How does a small helical protein take hold of a surface where aromatic rings lie among arginines and exposed backbone? The rings call for nonpolar cover, while the charges and backbone groups need partners to replace the water they give up. That is the problem posed by our target, an ASCH domain-containing protein from Limimonas halophila.

Here is the target: MKQALFLQIVMAPGNVRAILAGAKTQTRRLAWRPDGRPTRWRQLHDRVRAGEAVTLWVREAHAFDADGTPIYRATTARTDVRRWRSPIHMPWRACRLTLTLTDTRLAPVTAISEADARAEGAPPSADGTHRAGFREMWESLHGRGAWDADPEVVALSFTAHRWDEQNA

And here is our starting minibinder, 64 residues long: MTVKERIIKKLMPMMRVLMSEEEQEEVMKKIKAAGGDEQKIINALEDGFDELMKNSGNNSDDDQ

Structure prediction before any mutation:
Amino acid sequence: MKQALFLQIVMAPGNVRAILAGAKTQTRRLAWRPDGRPTRWRQLHDRVRAGEAVTLWVREAHAFDADGTPIYRATTARTDVRRWRSPIHMPWRACRLTLTLTDTRLAPVTAISEADARAEGAPPSADGTHRAGFREMWESLHGRGAWDADPEVVALSFTAHRWDEQNA
Amino acid sequence: MTVKERIIKKLMPMMRVLMSEEEQEEVMKKIKAAGGDEQKIINALEDGFDELMKNSGNNSDDDQ
Repeated sequence: MKQALFLQIVMAPGNVRAILAGAKTQTRRLAWRPDGRPTRWRQLHDRVRAGEAVTLWVREAHAFDADGTPIYRATTARTDVRRWRSPIHMPWRACRLTLTLTDTRLAPVTAISEADARAEGAPPSADGTHRAGFREMWESLHGRGAWDADPEVVALSFTAHRWDEQNA
Repeated sequence: MTVKERIIKKLMPMMRVLMSEEEQEEVMKKIKAAGGDEQKIINALEDGFDELMKNSGNNSDDDQ
């Protein structure tokens, strides 16, 4: 059997919580850099369409206790963490969550359906739609105006596996 | 449960699910040679994952 691709993905704490709760089964990433070059997600889309299996290991905001055990910002009840480390510094040894890709699609971000917006895991907006809730999340992550710019995204569909629940 | 026991309880299922059969066999060979030494078992699992993850982390210029 050929080896699956293993790649990292950064997730904000709210999105991690949504994945762990079972609400988030899709995530959208920009297909193009500002200079017009493809992002790693656009390149990944071609590899998935060519039949490659992909697992993403999730990097998230974290800290370590005195004995080196990870503390995760998304889920900890602790109030005594002095400094949260950025996801970009998370070693794989601290990873508790992996995503197995089931599909990838290219589309403009505004093409998201209500059903797909539910799969993104954002709560609905005040008007009750998940699409509007996703728009709010998108602009909080990418800045004011990022929705109206309507960039092309790669929609990653996945199943999630949590590894820290197996500690007894 | 000790820190080492907790690490093994996490990494063993990860190895069984995330690695190919060939990769698992290589790790299991080292685990068997460890003779119950927990640190050697951890080293075998971590070496296997270090190899698996070797090219998986690149700096994301599309960070969230």

All the structures are computed, and every change in binding reflects a model's judgment of the interface, with nothing measured.

At the outset, the binder's first helix lies against target Trp163, its third helix covers target Phe6, Trp57 and Trp92, and its acidic tail reaches target Arg33 and Arg40. We compare each variant with the working design, the best one so far.

The K10P, E23F variant should bind the target less tightly than the starting design. Binder Lys10 hydrogen-bonds to the backbone of target Arg93 and Cys95 and rests on Trp163, while binder Glu23 hydrogen-bonds to target Gln3. Neither replacement holds a contact, and the binder shifts. Lost bonds are a plausible cause, as is proline's strain on a helix.

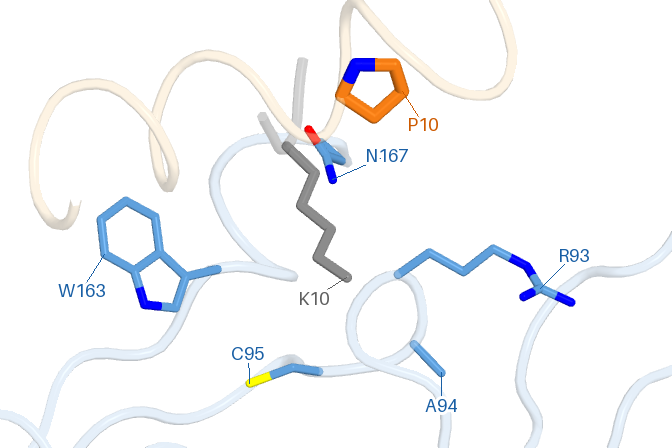
K10P near target Arg93, Cys95 and Trp163, with the old side chain gray, the new one orange and target residues blue. Each close-up shows one of several predicted models, with close polar atoms joined by dashes; the text goes by what most predictions agree on, which may be fewer bonds.

Assuming the binder acquires R6L and S60Y, we expect a less stable complex. Position 6, in the first helix, trades a faint contact with target Thr69 for one with Asn167. In the tail, Tyr60 meets target Gln8 and Ile88 and hydrogen-bonds to Arg59, where serine only grazed Gln8. Binder Val3 loses target Asp67, but the contacts offer no clear explanation.

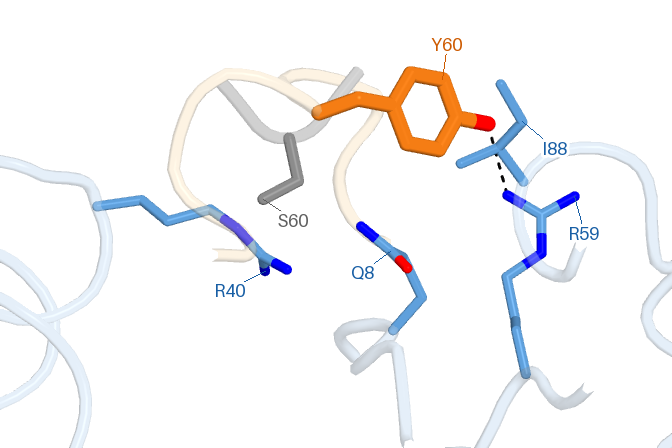
S60Y with target Gln8, Arg59 and Ile88.

The M14A, M53W form is predicted to grip the target far less tightly. Binder Met14 ordinarily leans on target Trp163, and binder Met53 fits among target Phe6, Trp57 and Trp92. The model finds no convincing placement for this variant, so we can only suspect that alanine covers too little or tryptophan crowds the rings.

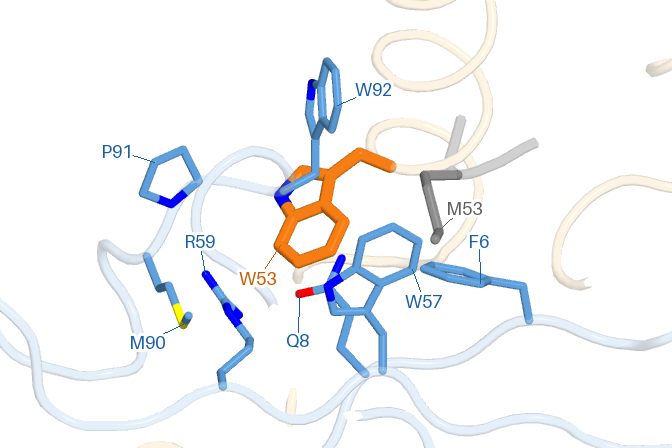
M53W among target Phe6, Trp57 and Trp92.

Within the binder, the E46L and F49Y swaps sharply decrease predicted affinity. Both positions face target Trp92 from the third helix, and Glu46 also forms a salt bridge with target Arg93. Leucine cannot pair with that charge, and tyrosine brings a hydroxyl to a nonpolar contact. Either could matter, and the new arrangement is uncertain.

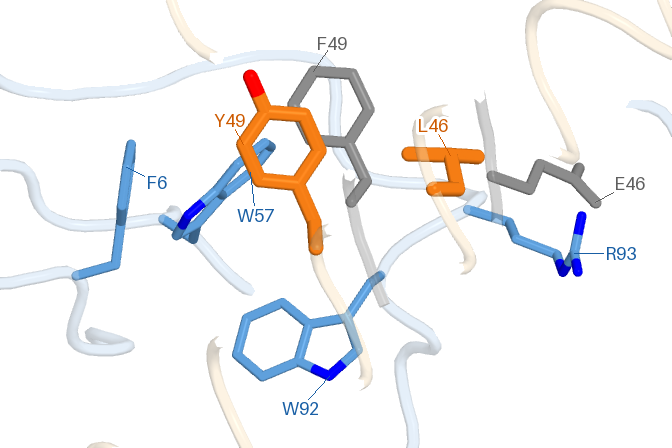
E46L and F49Y beside target Trp92 and Arg93.

The E46P, L52F variant should bind much more weakly than the working design. Again the acid facing target Arg93 goes, this time for a proline inside the helix, while a larger ring replaces binder Leu52 against target Gln3 and Phe6. No reliable complex emerges to tell us which does more harm.

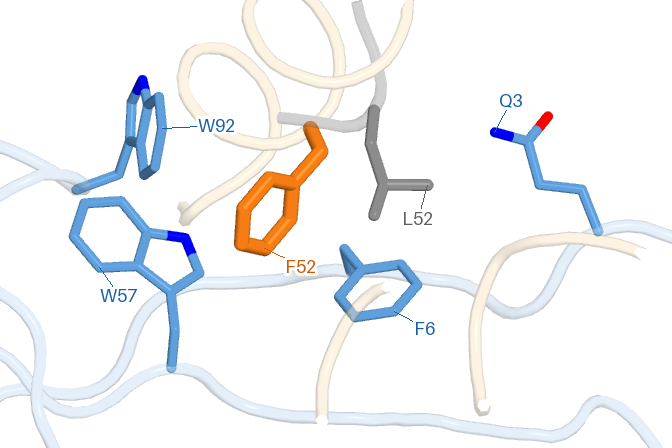
L52F near target Gln3 and Phe6, with the variant laid onto the earlier design's pose.

With L52V and N58Y, the complex is expected to be about as stable as before. The shorter Val52 keeps target Phe6 but lets go of Gln3. In the tail, Tyr58 lies against target Leu7 and Arg40, whereas asparagine just brushed Gln8. The binder shifts, and gains may offset losses, so we keep the starting design.

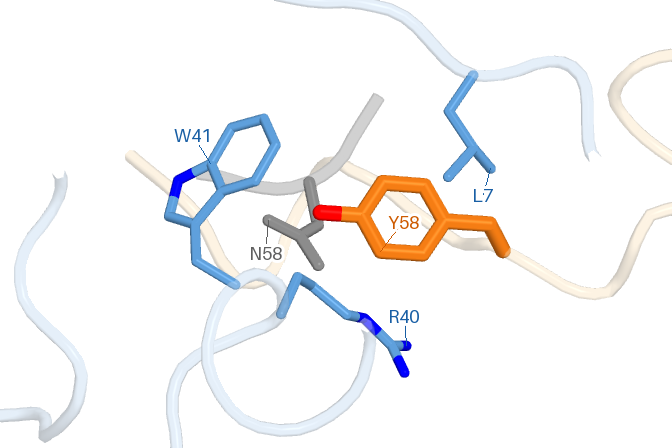
N58Y with target Leu7 and Arg40, the old binder laid onto the new pose.

The M14W, Q64W form has a far weaker predicted grip. Binder Met14 covered target Trp163, while the terminal Gln64 only skimmed target Val10, Arg29 and Leu141. The new placement is unreliable. Both a smaller and a larger residue at 14 have now accompanied large losses, suggesting that methionine fits well, though neither was tried alone.

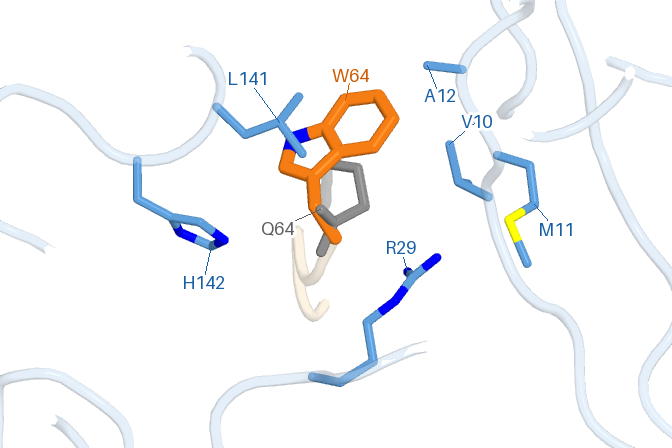
Q64W near target Val10, Arg29 and Leu141.

Making the K9Q and S60N swaps decreases the binder's predicted affinity. Gln9, in the first helix, gains a glancing contact with target Asn167, and Asn60 turns serine's light touch on target Gln8 into a hydrogen bond. These contacts do not account for the decline.

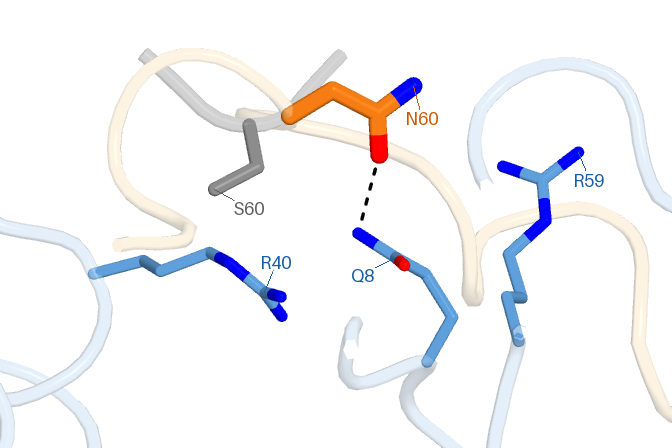
S60N with target Gln8, Arg40 and Arg59.

The R6K, F49W variant should bind far less tightly than the working design. Binder position 6 loses its faint contact with target Thr69. Trp49 reaches target Phe6 as well as Trp92, but neighboring binder Asp50 loses both its hydrogen bond and its packing with Trp92. Perhaps the bigger ring disturbs the helix's fit.

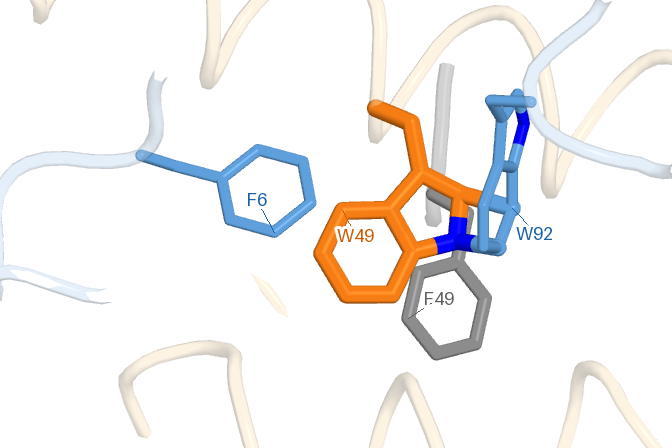
F49W with target Phe6 and Trp92.

Should the binder acquire V3L and E46D, we expect the complex to be less stable. Position 3 moves from target Asp67 to Gly68. Asp46 preserves the salt bridge to target Arg93 but no longer nestles against Trp92 and Arg93, and binder Asp50 again lets go of Trp92. Glutamate's extra carbon may matter along with its charge.

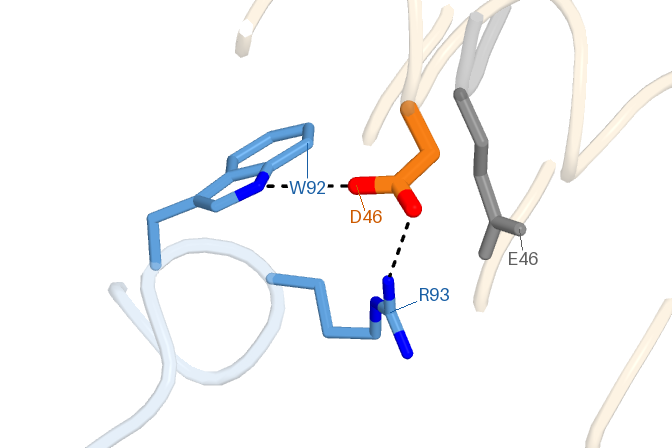
E46D beside target Trp92 and Arg93.

The M1F, K10I form is predicted to hold the target far more loosely. Binder Met1 had no lasting contact to lose, but isoleucine cannot supply Lys10's hydrogen bonds to the backbone of target Arg93 and Cys95. The model cannot settle on a placement. Together with the proline variant, this points toward a need for lysine's long reach and amino group.

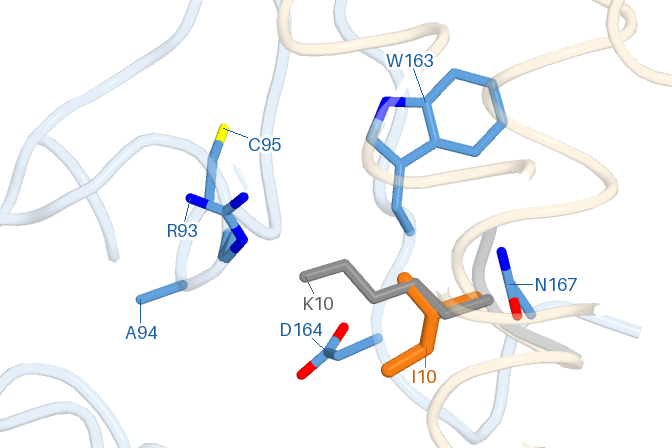
K10I near target Arg93, Cys95 and Trp163.

Within the binder, L18K with F49L greatly lowers computed affinity. Binder Leu18 sat against target Phe6 and Trp163, where a charge could be costly to bury, and leucine at 49 offers target Trp92 less surface than phenylalanine did. Without a trustworthy structure, both explanations remain guesses.

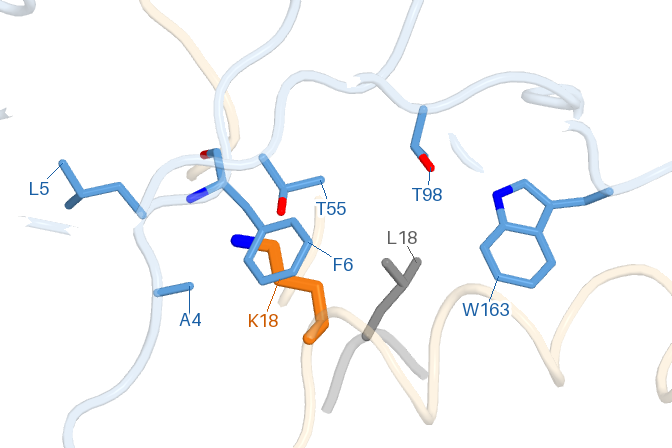
L18K near target Phe6 and Trp163, with the variant laid onto the earlier design's pose.

The S56P, D62L variant should bind less tightly than the working design. Binder Ser56, ending the third helix, touches target Phe6 and Leu7 and hydrogen-bonds to Trp57 and the Gln8 backbone. Proline keeps none of this. Leu62 merely grazes target Arg40, giving up aspartate's salt bridge there and its hydrogen bond to Trp41. Both losses probably contribute.

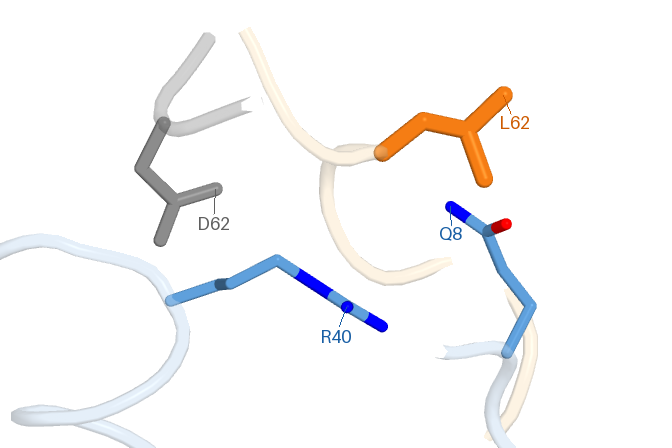
D62L near target Gln8 and Arg40, the old binder laid onto the new pose.

Assuming the binder takes on L11I and E46L, the modelled complex is much less stable. Binder Leu11, in the first helix, had only slight contact with target Trp92, whereas Glu46 paired with target Arg93. Once more, a variant lacking an acid at 46 has no dependable placement.

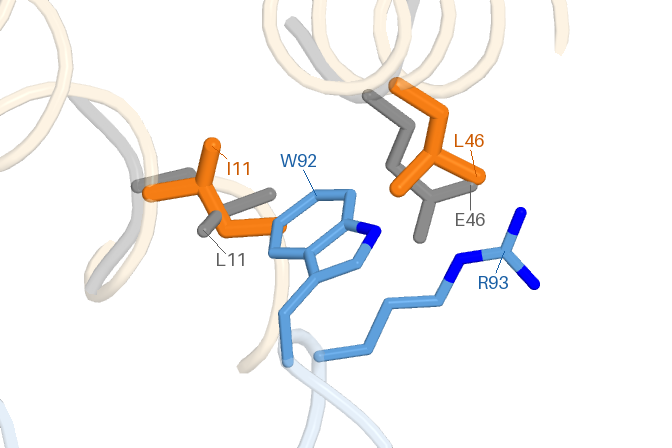
E46L and L11I near target Trp92 and Arg93.

The M1I, L11I form is expected to grip less tightly. Binder position 1 stays free of the target, and Ile11 makes fuller contact than leucine with target Trp92 and Arg93, though binder Asp50 loses its packing there. The cause is unclear. Still, Ile11 is compatible with a defined complex, which suggests that E46L drove the previous variant's larger loss.

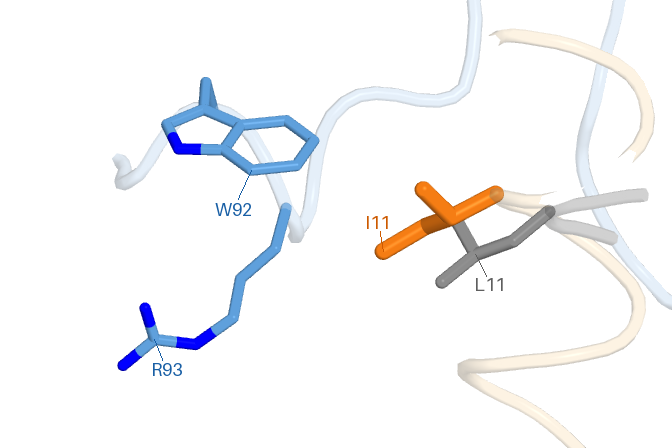
L11I beside target Trp92 and Arg93.

Within the binder, the L18F and M53E swaps increase predicted affinity. Phe18 retains leucine's contacts with target Phe6 and Trp163 and extends to Thr55 and Thr98. Glu53 gives up methionine's contacts with target Phe6 and Trp92, stays against Trp57, and hydrogen-bonds to that tryptophan and the Gln8 backbone.

So a ring seems to fill out a nonpolar patch while an acid finds hydrogen-bond donors nearby. The binder also shifts, and we cannot divide the credit between the swaps. Both go forward into the new working design.

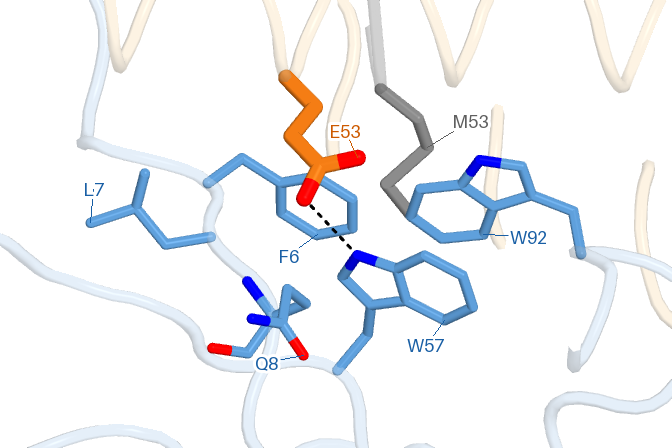
M53E with target Phe6, Gln8, Trp57 and Trp92.

The P13R, D61S variant should bind more tightly than this working design. Binder Pro13 now only brushes target Trp163, whereas Arg13 lies along Trp163 and Asn167 and hydrogen-bonds to the Trp163 backbone. Removing proline may also steady the first helix. Position 61 holds no contact before or after, so arginine is the likelier contributor, though it is not tested alone. We carry both swaps forward.

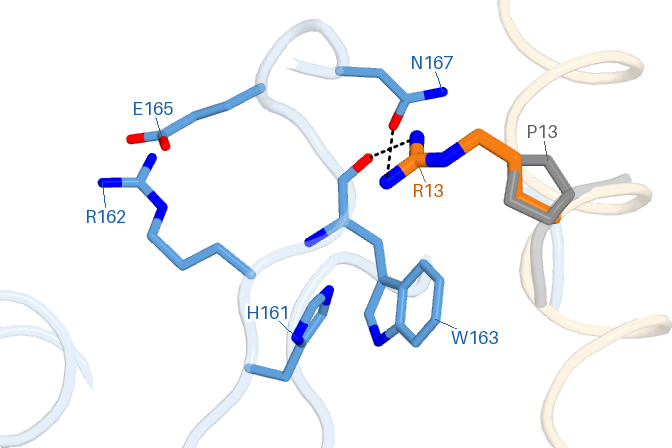
P13R with target Trp163, Glu165 and Asn167.

With M19L and N55R added, the complex is expected to be about as stable as before. Binder position 19, just past the first helix, stays off the target. Arg55 reaches target Gln3, which asparagine did not, but this peripheral contact brings no evident net gain. The working design stands.

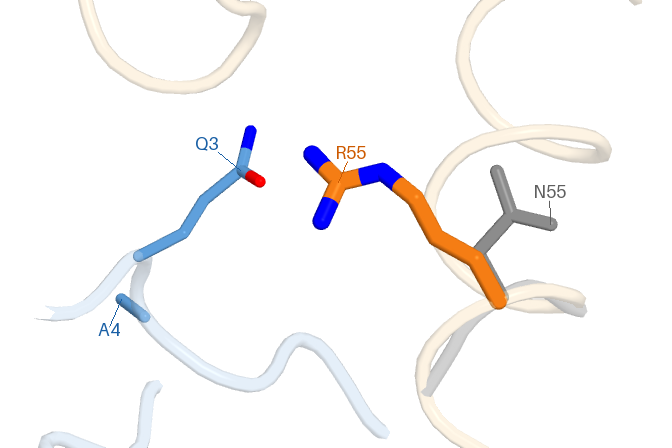
N55R near target Gln3 and Ala4.

The V3I, R6K form is predicted to grip about as tightly as the working design, and we leave it aside. Ile3 keeps valine's contacts with target Asp67 and Thr69 but loses Gly68, and neither residue at binder position 6 engages the target. R6K's apparent harmlessness here casts suspicion on F49W in their earlier pairing, although the surrounding design has changed.

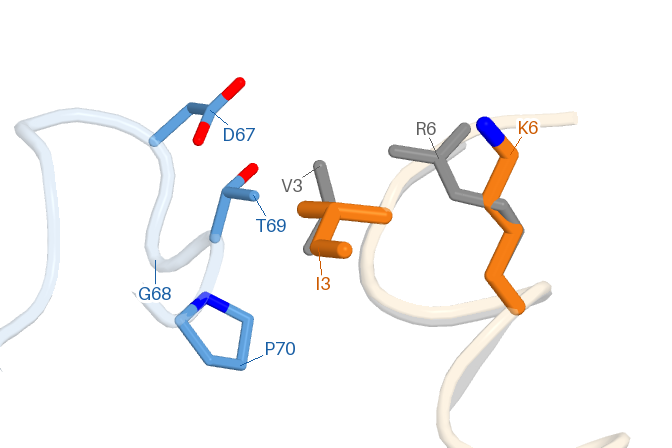
V3I and R6K near target Asp67, Gly68 and Thr69.

Our best design therefore carries P13R, L18F, M53E and D61S. It is predicted to bind far better than the starting design, and the model is confident of its interface.

Its sequence is: MTVKERIIKKLMRMMRVFMSEEEQEEVMKKIKAAGGDEQKIINALEDGFDELEKNSGNNSSDDQ

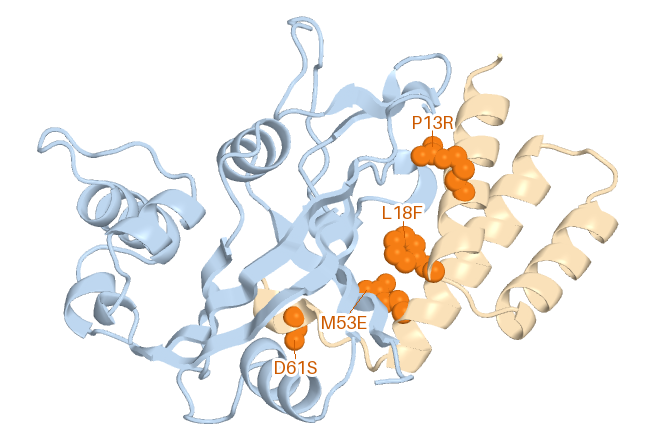
The final complex, with the target pale blue, the binder pale orange and side chains that differ from the start shown as orange spheres.

What, then, does this target want? Around target Trp163, the predictions favor long side chains from the first helix: Lys10 and Arg13, which also hydrogen-bond to target backbone, the flexible Met14, and an aromatic Phe18 reaching across to target Phe6.

From the third helix, they favor Glu46 against target Arg93, Phe49 over target Phe6 and Trp92, and Asp50 hydrogen-bonded to Trp92. Glu53 supplies an acceptor for target Trp57 and the Gln8 backbone, with a small, polar Ser56 beside the same strand. The binder's tail stays acidic, with Asp62 and Asp63 meeting target Arg40 and Asp63 also pairing with Arg29.

Since the swaps come in pairs, the warnings are inferences. The predictions disfavor prolines in the contacting helices, removing or shortening the acid at 46, losing the amino group at 10, putting a charge at 18, and resizing 14 or 49. And they give little reason to chase extra contacts at the margins.